We start with a nanobody that sits against loops and strands of a GTP cyclohydrolase from Bacteroidales. Every structure and binding outcome here comes from computation, not measurement.

The target: MIIAVLTYKIELSEVEKHLEKHRMYLDKYYSSGKFIASGAQNPRIGGIILMNTTKDDAQILIKEDPFFRNNIAEYELIEFSPTKYQVGFEQFIKR

The starting binder: DVQLQASGGGSVQAGGSLRLSCVASQNISKIIRTGWYRQVPGSQRERVALIYQGNIVYAGSVEGRFTISRDNAKNSIYLQMNNLKPEDSAVYYCRAFYKGDYWGQGTQVTVSS

Co-folded model of the target and the binder:
Amino acid sequence: MIIAVLTYKIELSEVEKHLEKHRMYLDKYYSSGKFIASGAQNPRIGGIILMNTTKDDAQILIKEDPFFRNNIAEYELIEFSPTKYQVGFEQFIKR
Amino acid sequence: DVQLQASGGGSVQAGGSLRLSCVASQNISKIIRTGWYRQVPGSQRERVALIYQGNIVYAGSVEGRFTISRDNAKNSIYLQMNNLKPEDSAVYYCRAFYKGDYWGQGTQVTVSS
């Protein structure tokens, strides 16, 4: 499972001009089941995408993000294996 | 181009304090993203502290001990490091993003037990 940590490179007012296209990209991968959740960091220095995929696939997927293509954010990928979780979370765990 | 000159590193006993300084060659008031990073040999640089449009974040390992600040009148970015631990030993780099990505030359911090 992957946590993608995005940190913005440009001011928030400019980031907001690209949000609609970024959200369309997110929706594509919610529909495929590769993305589980996403949201802004608090404080809002960037965003997070929780992915149900491999690190190699995630490296490909982030290159399709309008935020990557337009040099809006830098990305860090953290891979982890869920070993303890609440009932119902099993549906998001990929082997 | 922005040139960044880092200073203030040195050797200190565990529990001690150091203040790092980073002087920019240009007016830093327009820089929206600046921070401090550190690197030990054989590892990737890790973000220690960040200022982004007035928002400040710290790495969990330094929160409550380190304080980042900037002084636009002096074109300077600071890292106050308190209660230093041996695991804080690293080369510390300042970074600024201003029409490009700029790094200071680094300053060595060594904390002995």

Numbering runs sequentially along each chain, not by an antibody scheme. The binder's CDR2 lies across target residues Y8, I10, E11, L12, P43 and I45. CDR1 meets the stretch from target T7 to E11, CDR3 touches target K9, and each offers an arginine to target E74. From the framework, R47 hydrogen-bonds to target T7.

## I32M and Y52F

Binder I32 rests against target I10 and E11. Binder Y52 nestles among target Y8, I10, L12 and I45, hydrogen-bonding to the backbone of I10 and L12. Judged against the running best, our starting design, this variant's predicted hold is far looser. No reliable pose emerges. Losing the tyrosine hydroxyl is a plausible cause, though methionine may contribute.

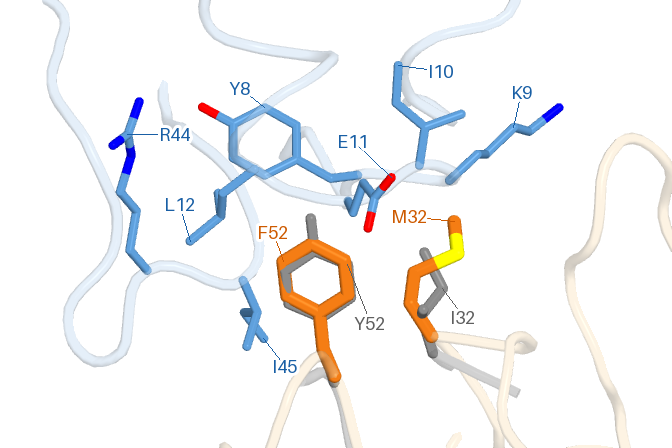
Y52F and I32M near target Y8, I10, E11, L12 and I45, with old side chains gray, new ones orange and target residues blue. The close-ups each come from a single predicted structure, whose polar contacts are dashed; only those that persist from model to model count as bonds in the text.

## R33K and Y52W

Now Y52 gets a larger ring, while lysine replaces R33, which touches target T7, bonds to the Y8 backbone and pairs with E74. The variant's computed affinity is far lower than the running best's, and its placement is uncertain. Tryptophan may fit the tyrosine's niche poorly, but we cannot separate the swaps.

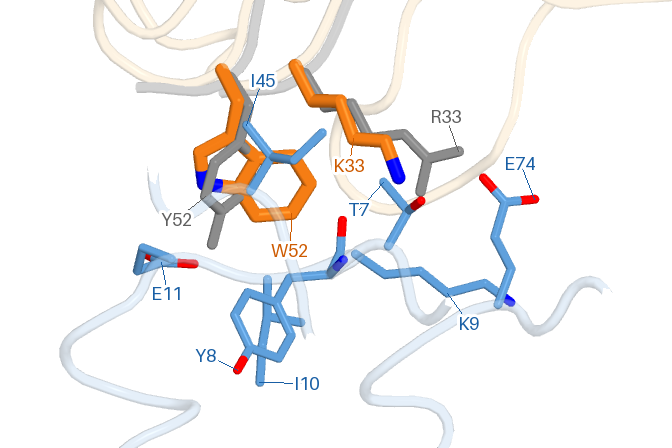
Y52W and R33K laid onto the earlier pose, near target T7, Y8, I10, I45 and E74.

## N55G and V57A

Binder N55 and V57 both touch target P43, and V57 also reaches I45. With N55G and V57A installed, we expect a far inferior binder. It finds no convincing position, perhaps because the smaller residues cover too little of this nonpolar patch.

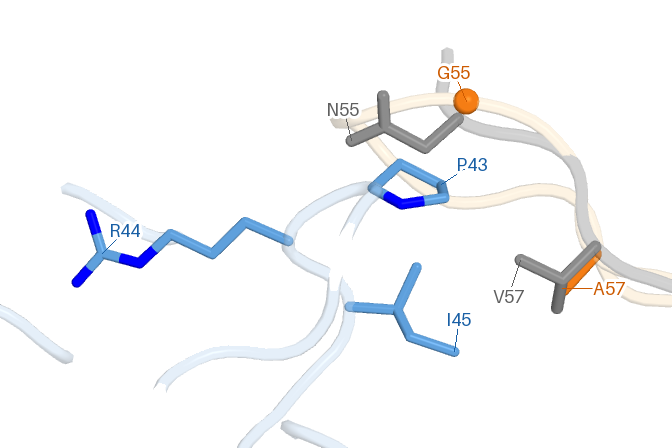
N55G and V57A laid onto the earlier pose, beside target P43, R44 and I45.

## R33Q and G54K

These swaps remove the charge from R33, a partner of target E74, and add one at G54, which has no lasting contact. In predicted binding, the pair is an improvement, and it becomes the running best.

Q33 keeps the bond to the target's Y8 backbone but gives up T7 and E74, and binder L50 eases off target I45. K54 finds no steady partner. The salt bridge at 33 seems dispensable, but these contacts don't explain the gain.

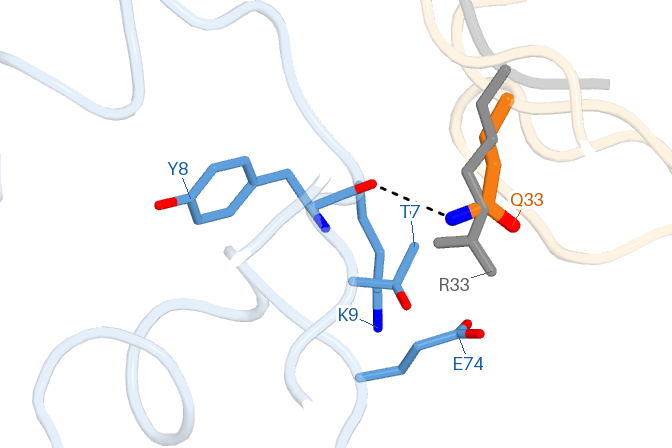
R33Q beside target T7, Y8, K9 and E74.

## Q33I and Y52W

Both binder residues replaced here bond to target backbone, Q33 at Y8 and Y52 at I10 and L12. The thing to know about this pair is that it greatly weakens the modelled interaction. No trustworthy pose results. Tryptophan has now fared badly with two different partners, which casts suspicion on it.

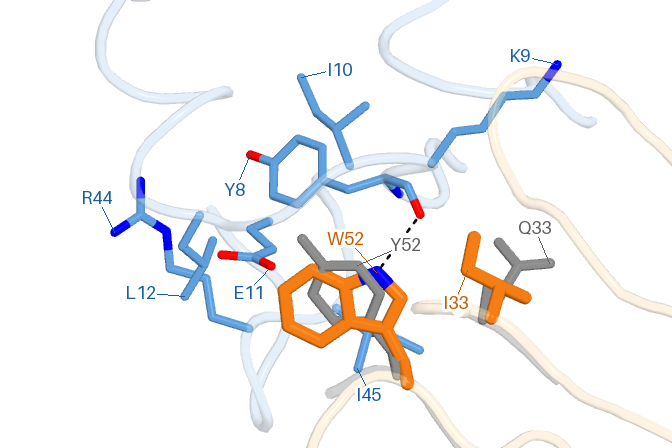
Y52W and Q33I near target Y8, K9, I10, L12 and I45.

## Y52E

This single swap puts glutamate where the binder's ring meets target Y8, I10, L12 and I45. The variant loses a great deal of predicted affinity and has no settled pose. A charge probably suits these largely nonpolar neighbors poorly, and the ring's broad surface is gone.

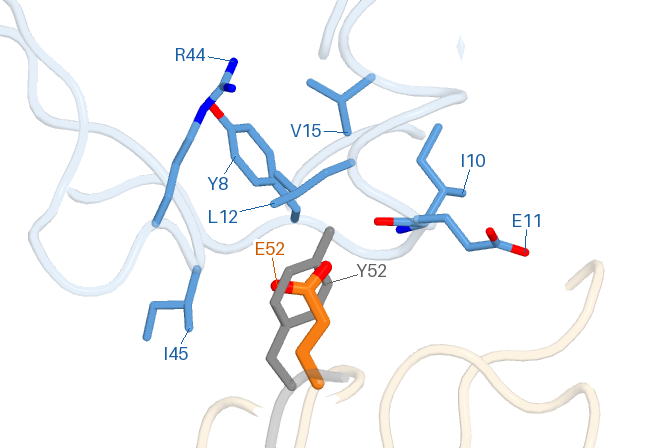
Y52E among target Y8, I10, L12, V15 and I45.

## L50D

Binder L50, which now only grazes target T7 and I45, becomes aspartate. Against the running best, the variant's computed hold is far looser, with no dependable pose. Even a light contact can matter, perhaps because burying a carboxylate there means stripping away its water.

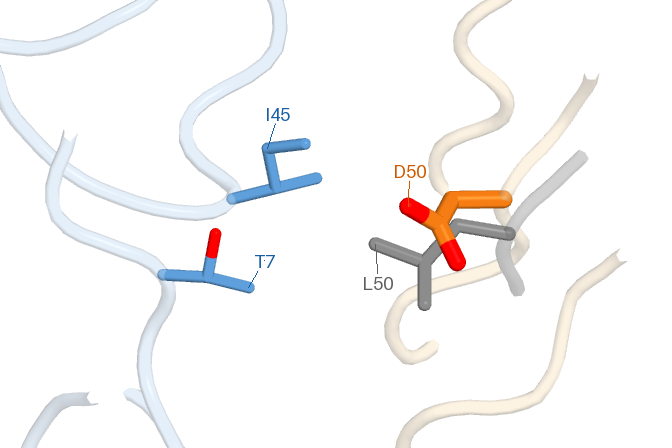
L50D beside target T7 and I45.

## Y52G and F97I

Two binder rings are replaced: Y52, in its niche by target I10 and L12, and F97, which lies against target K9. Predicted affinity is far lower than the running best's, and the binder cannot be placed reliably. Glycine presumably leaves the niche empty, although F97I may add to the loss.

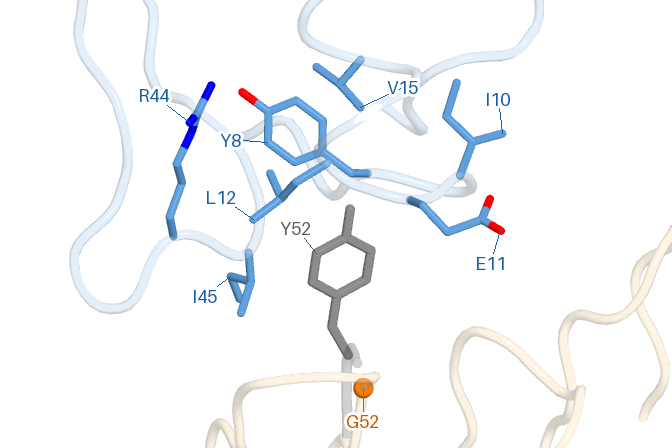
Y52G laid onto the earlier pose, among target Y8, I10, L12 and I45.

## I32L and L50D

Leucine replaces I32 against target I10 and E11, and aspartate again replaces L50 near T7 and I45. With both installed, the nanobody is expected to be a far inferior binder. Its pose is unresolved. L50D did comparable damage alone, so we learn little about I32L.

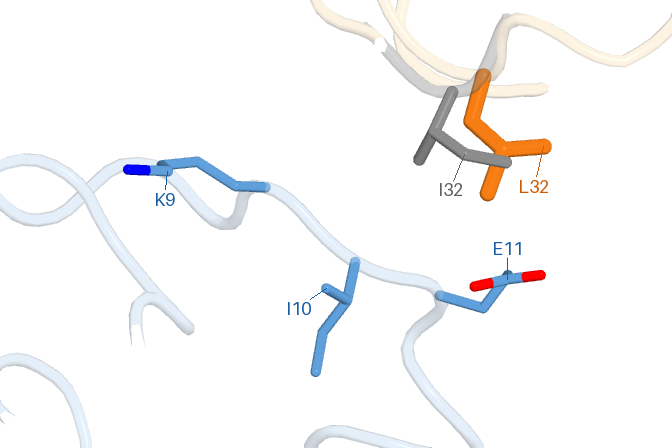
I32L laid onto the earlier pose, beside target K9, I10 and E11.

## I32K and R95T

Here I32, against target I10 and E11, gains a charge, while R95, paired with target E74, loses one. In modelled binding, this is a step backward from the running best.

K32 only brushes target E11, and T95 has no steady partner. Binder Q33 loses target Y8, and V57 loses P43. New contacts appear, from binder Q44 to the target's L77 backbone and from L50 to T7 and I45, but they apparently cannot repay the lost packing and salt bridge.

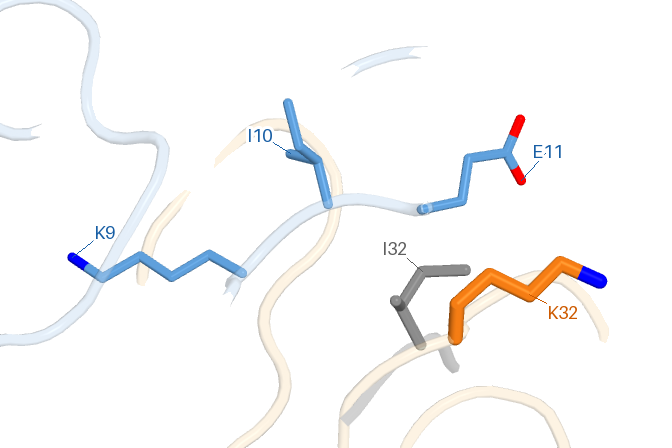
I32K beside target K9, I10 and E11.

## N55G and V57A, with Q33 and K54

The binder residues covering target P43 and I45 are trimmed again, now on the current running best. The pair greatly weakens the predicted interaction, once more leaving no clear pose. Besides removing surface, glycine may make CDR2 too flexible.

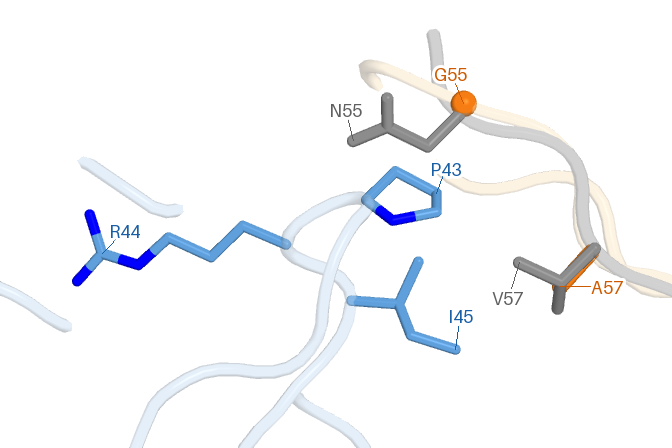
N55G and V57A overlaid on the earlier pose, near target P43, R44 and I45.

## Q33I and F97Q

Binder Q33 bonds to the target's Y8 backbone, and F97 leans on target K9. The variant roughly keeps its predicted affinity, and the running best stands. I33 now presses against K9, while Q97 just skims K9 and E74, so one contact may replace another. This also points toward tryptophan as the trouble in the earlier Q33I pairing.

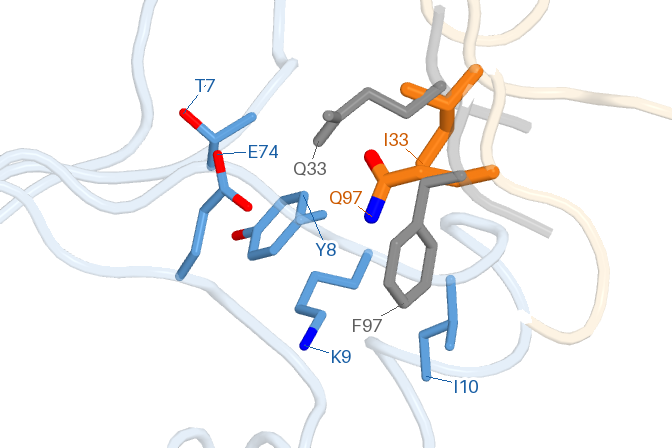
Q33I and F97Q near target Y8, K9 and E74.

## Q33L and V57A

Leucine replaces Q33, the partner of target Y8, and alanine replaces V57 over target P43 and I45. Judged against the running best, the modelled hold is about as firm, and neither swap is kept.

Both new residues make only glancing contact, but binder L50 settles against target I45 and N55 bonds to the target's R44 backbone. With V57A tolerated here, N55G, alone or in combination, looks responsible for the earlier losses.

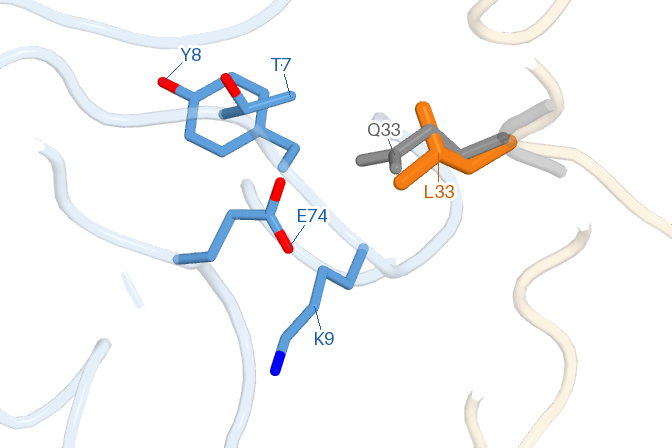
Q33L beside target T7, Y8, K9 and E74.

## I32V and F97Y

Binder I32, against target I10 and E11, shrinks by one carbon, and F97, against target K9, acquires a hydroxyl. Computed affinity is higher, making this the running best. Both residues keep their partners. Valine may fit more comfortably, or tyrosine may suit a polar edge, but the contacts don't tell us.

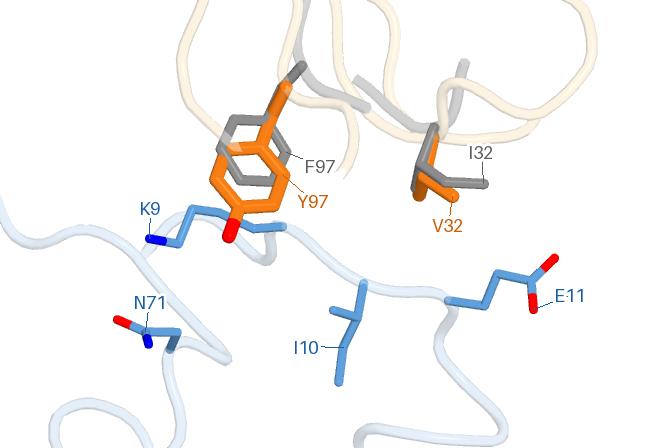
I32V and F97Y near target K9, I10, E11 and N71.

## I31F

Binder I31, in CDR1, has no persistent contact with the target. With I31F installed, we expect a superior binder, and the swap is carried forward. F31 makes no steady contact either, yet binder V32 now reaches target K9 and N55 bonds to the target's R44 backbone. The ring may act indirectly, by adjusting how the loops sit.

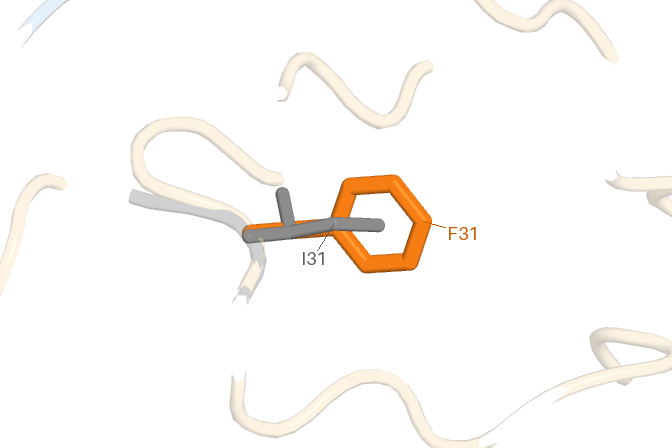
I31F, with no target residue close enough to be drawn.

## I28V and Y98R

Neither I28 in CDR1 nor Y98 in CDR3 touches the target consistently. In predicted binding, the pair improves on the running best and takes its place. V28 still has no steady partner, while R98 forms a salt bridge with target E11. That charge pairing is the likeliest explanation, though no variant isolates it.

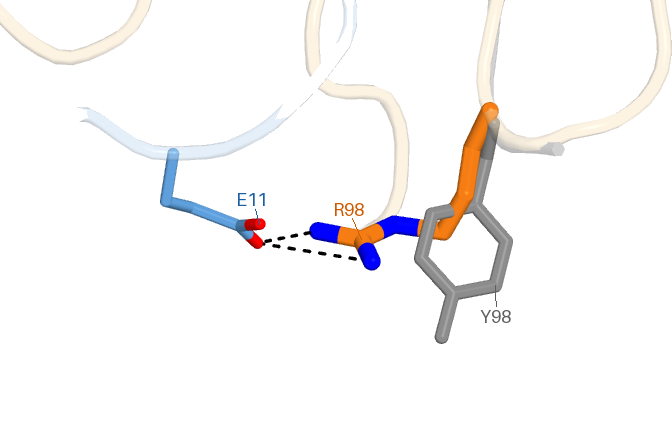
Y98R beside target E11.

## Y97W and R98S

Binder Y97 lies against target K9 and by now hydrogen-bonds to N71, while R98 pairs with target E11. Together these swaps greatly weaken the computed interaction, so neither is kept. W97 stays against K9 and bonds to its backbone, but S98 merely grazes K9. Losing the N71 bond and the E11 bridge probably outweighs the new bond.

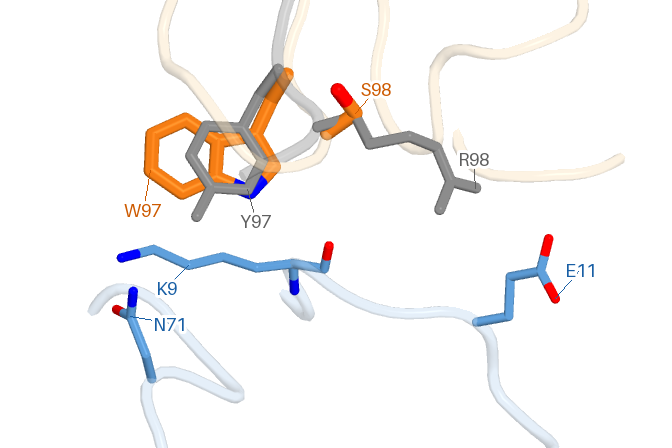
Y97W and R98S near target K9, E11 and N71.

## What this target wants

The best design overall carries I28V, I31F, I32V, R33Q, G54K, F97Y and Y98R, and is predicted to bind far better than the start, with a confidently modelled interface.

Its sequence: DVQLQASGGGSVQAGGSLRLSCVASQNVSKFVQTGWYRQVPGSQRERVALIYQKNIVYAGSVEGRFTISRDNAKNSIYLQMNNLKPEDSAVYYCRAYRKGDYWGQGTQVTVSS

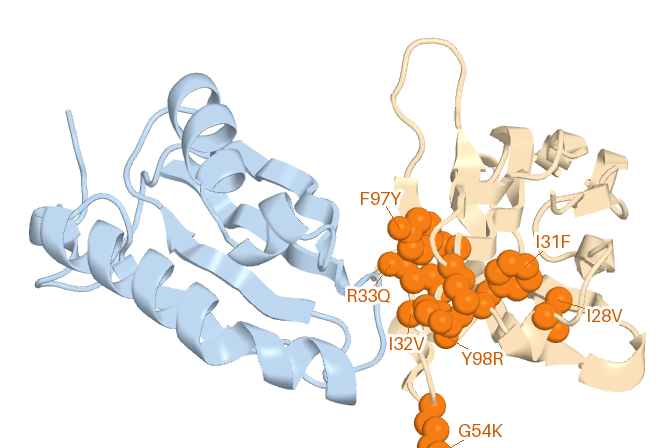
The whole final complex, with the target pale blue, the binder pale orange and side chains that differ from the start as orange spheres.

Above all, the predictions favor tyrosine at binder position 52, combining nonpolar packing with bonds to the target's I10 and L12 backbone. Around it, binder amides Q33, Q53 and N55 bond to the backbone of target Y8, L12 and R44, though 33 can also accept nonpolar residues. Valines at 32 and 57 cover target K9 and I10, and P43 and I45, while phenylalanine at 31 seems to help indirectly. In CDR3, the favored arrangement is arginines at 95 and 98, facing target E74 and E11, with tyrosine at 97 meeting K9 and N71.

The predictions argue against acidic residues at 50 or 52. On the less direct evidence of paired swaps, they also disfavor other rings or glycine at 52, glycine at 55, lysine at 32, and giving up either CDR3 salt bridge.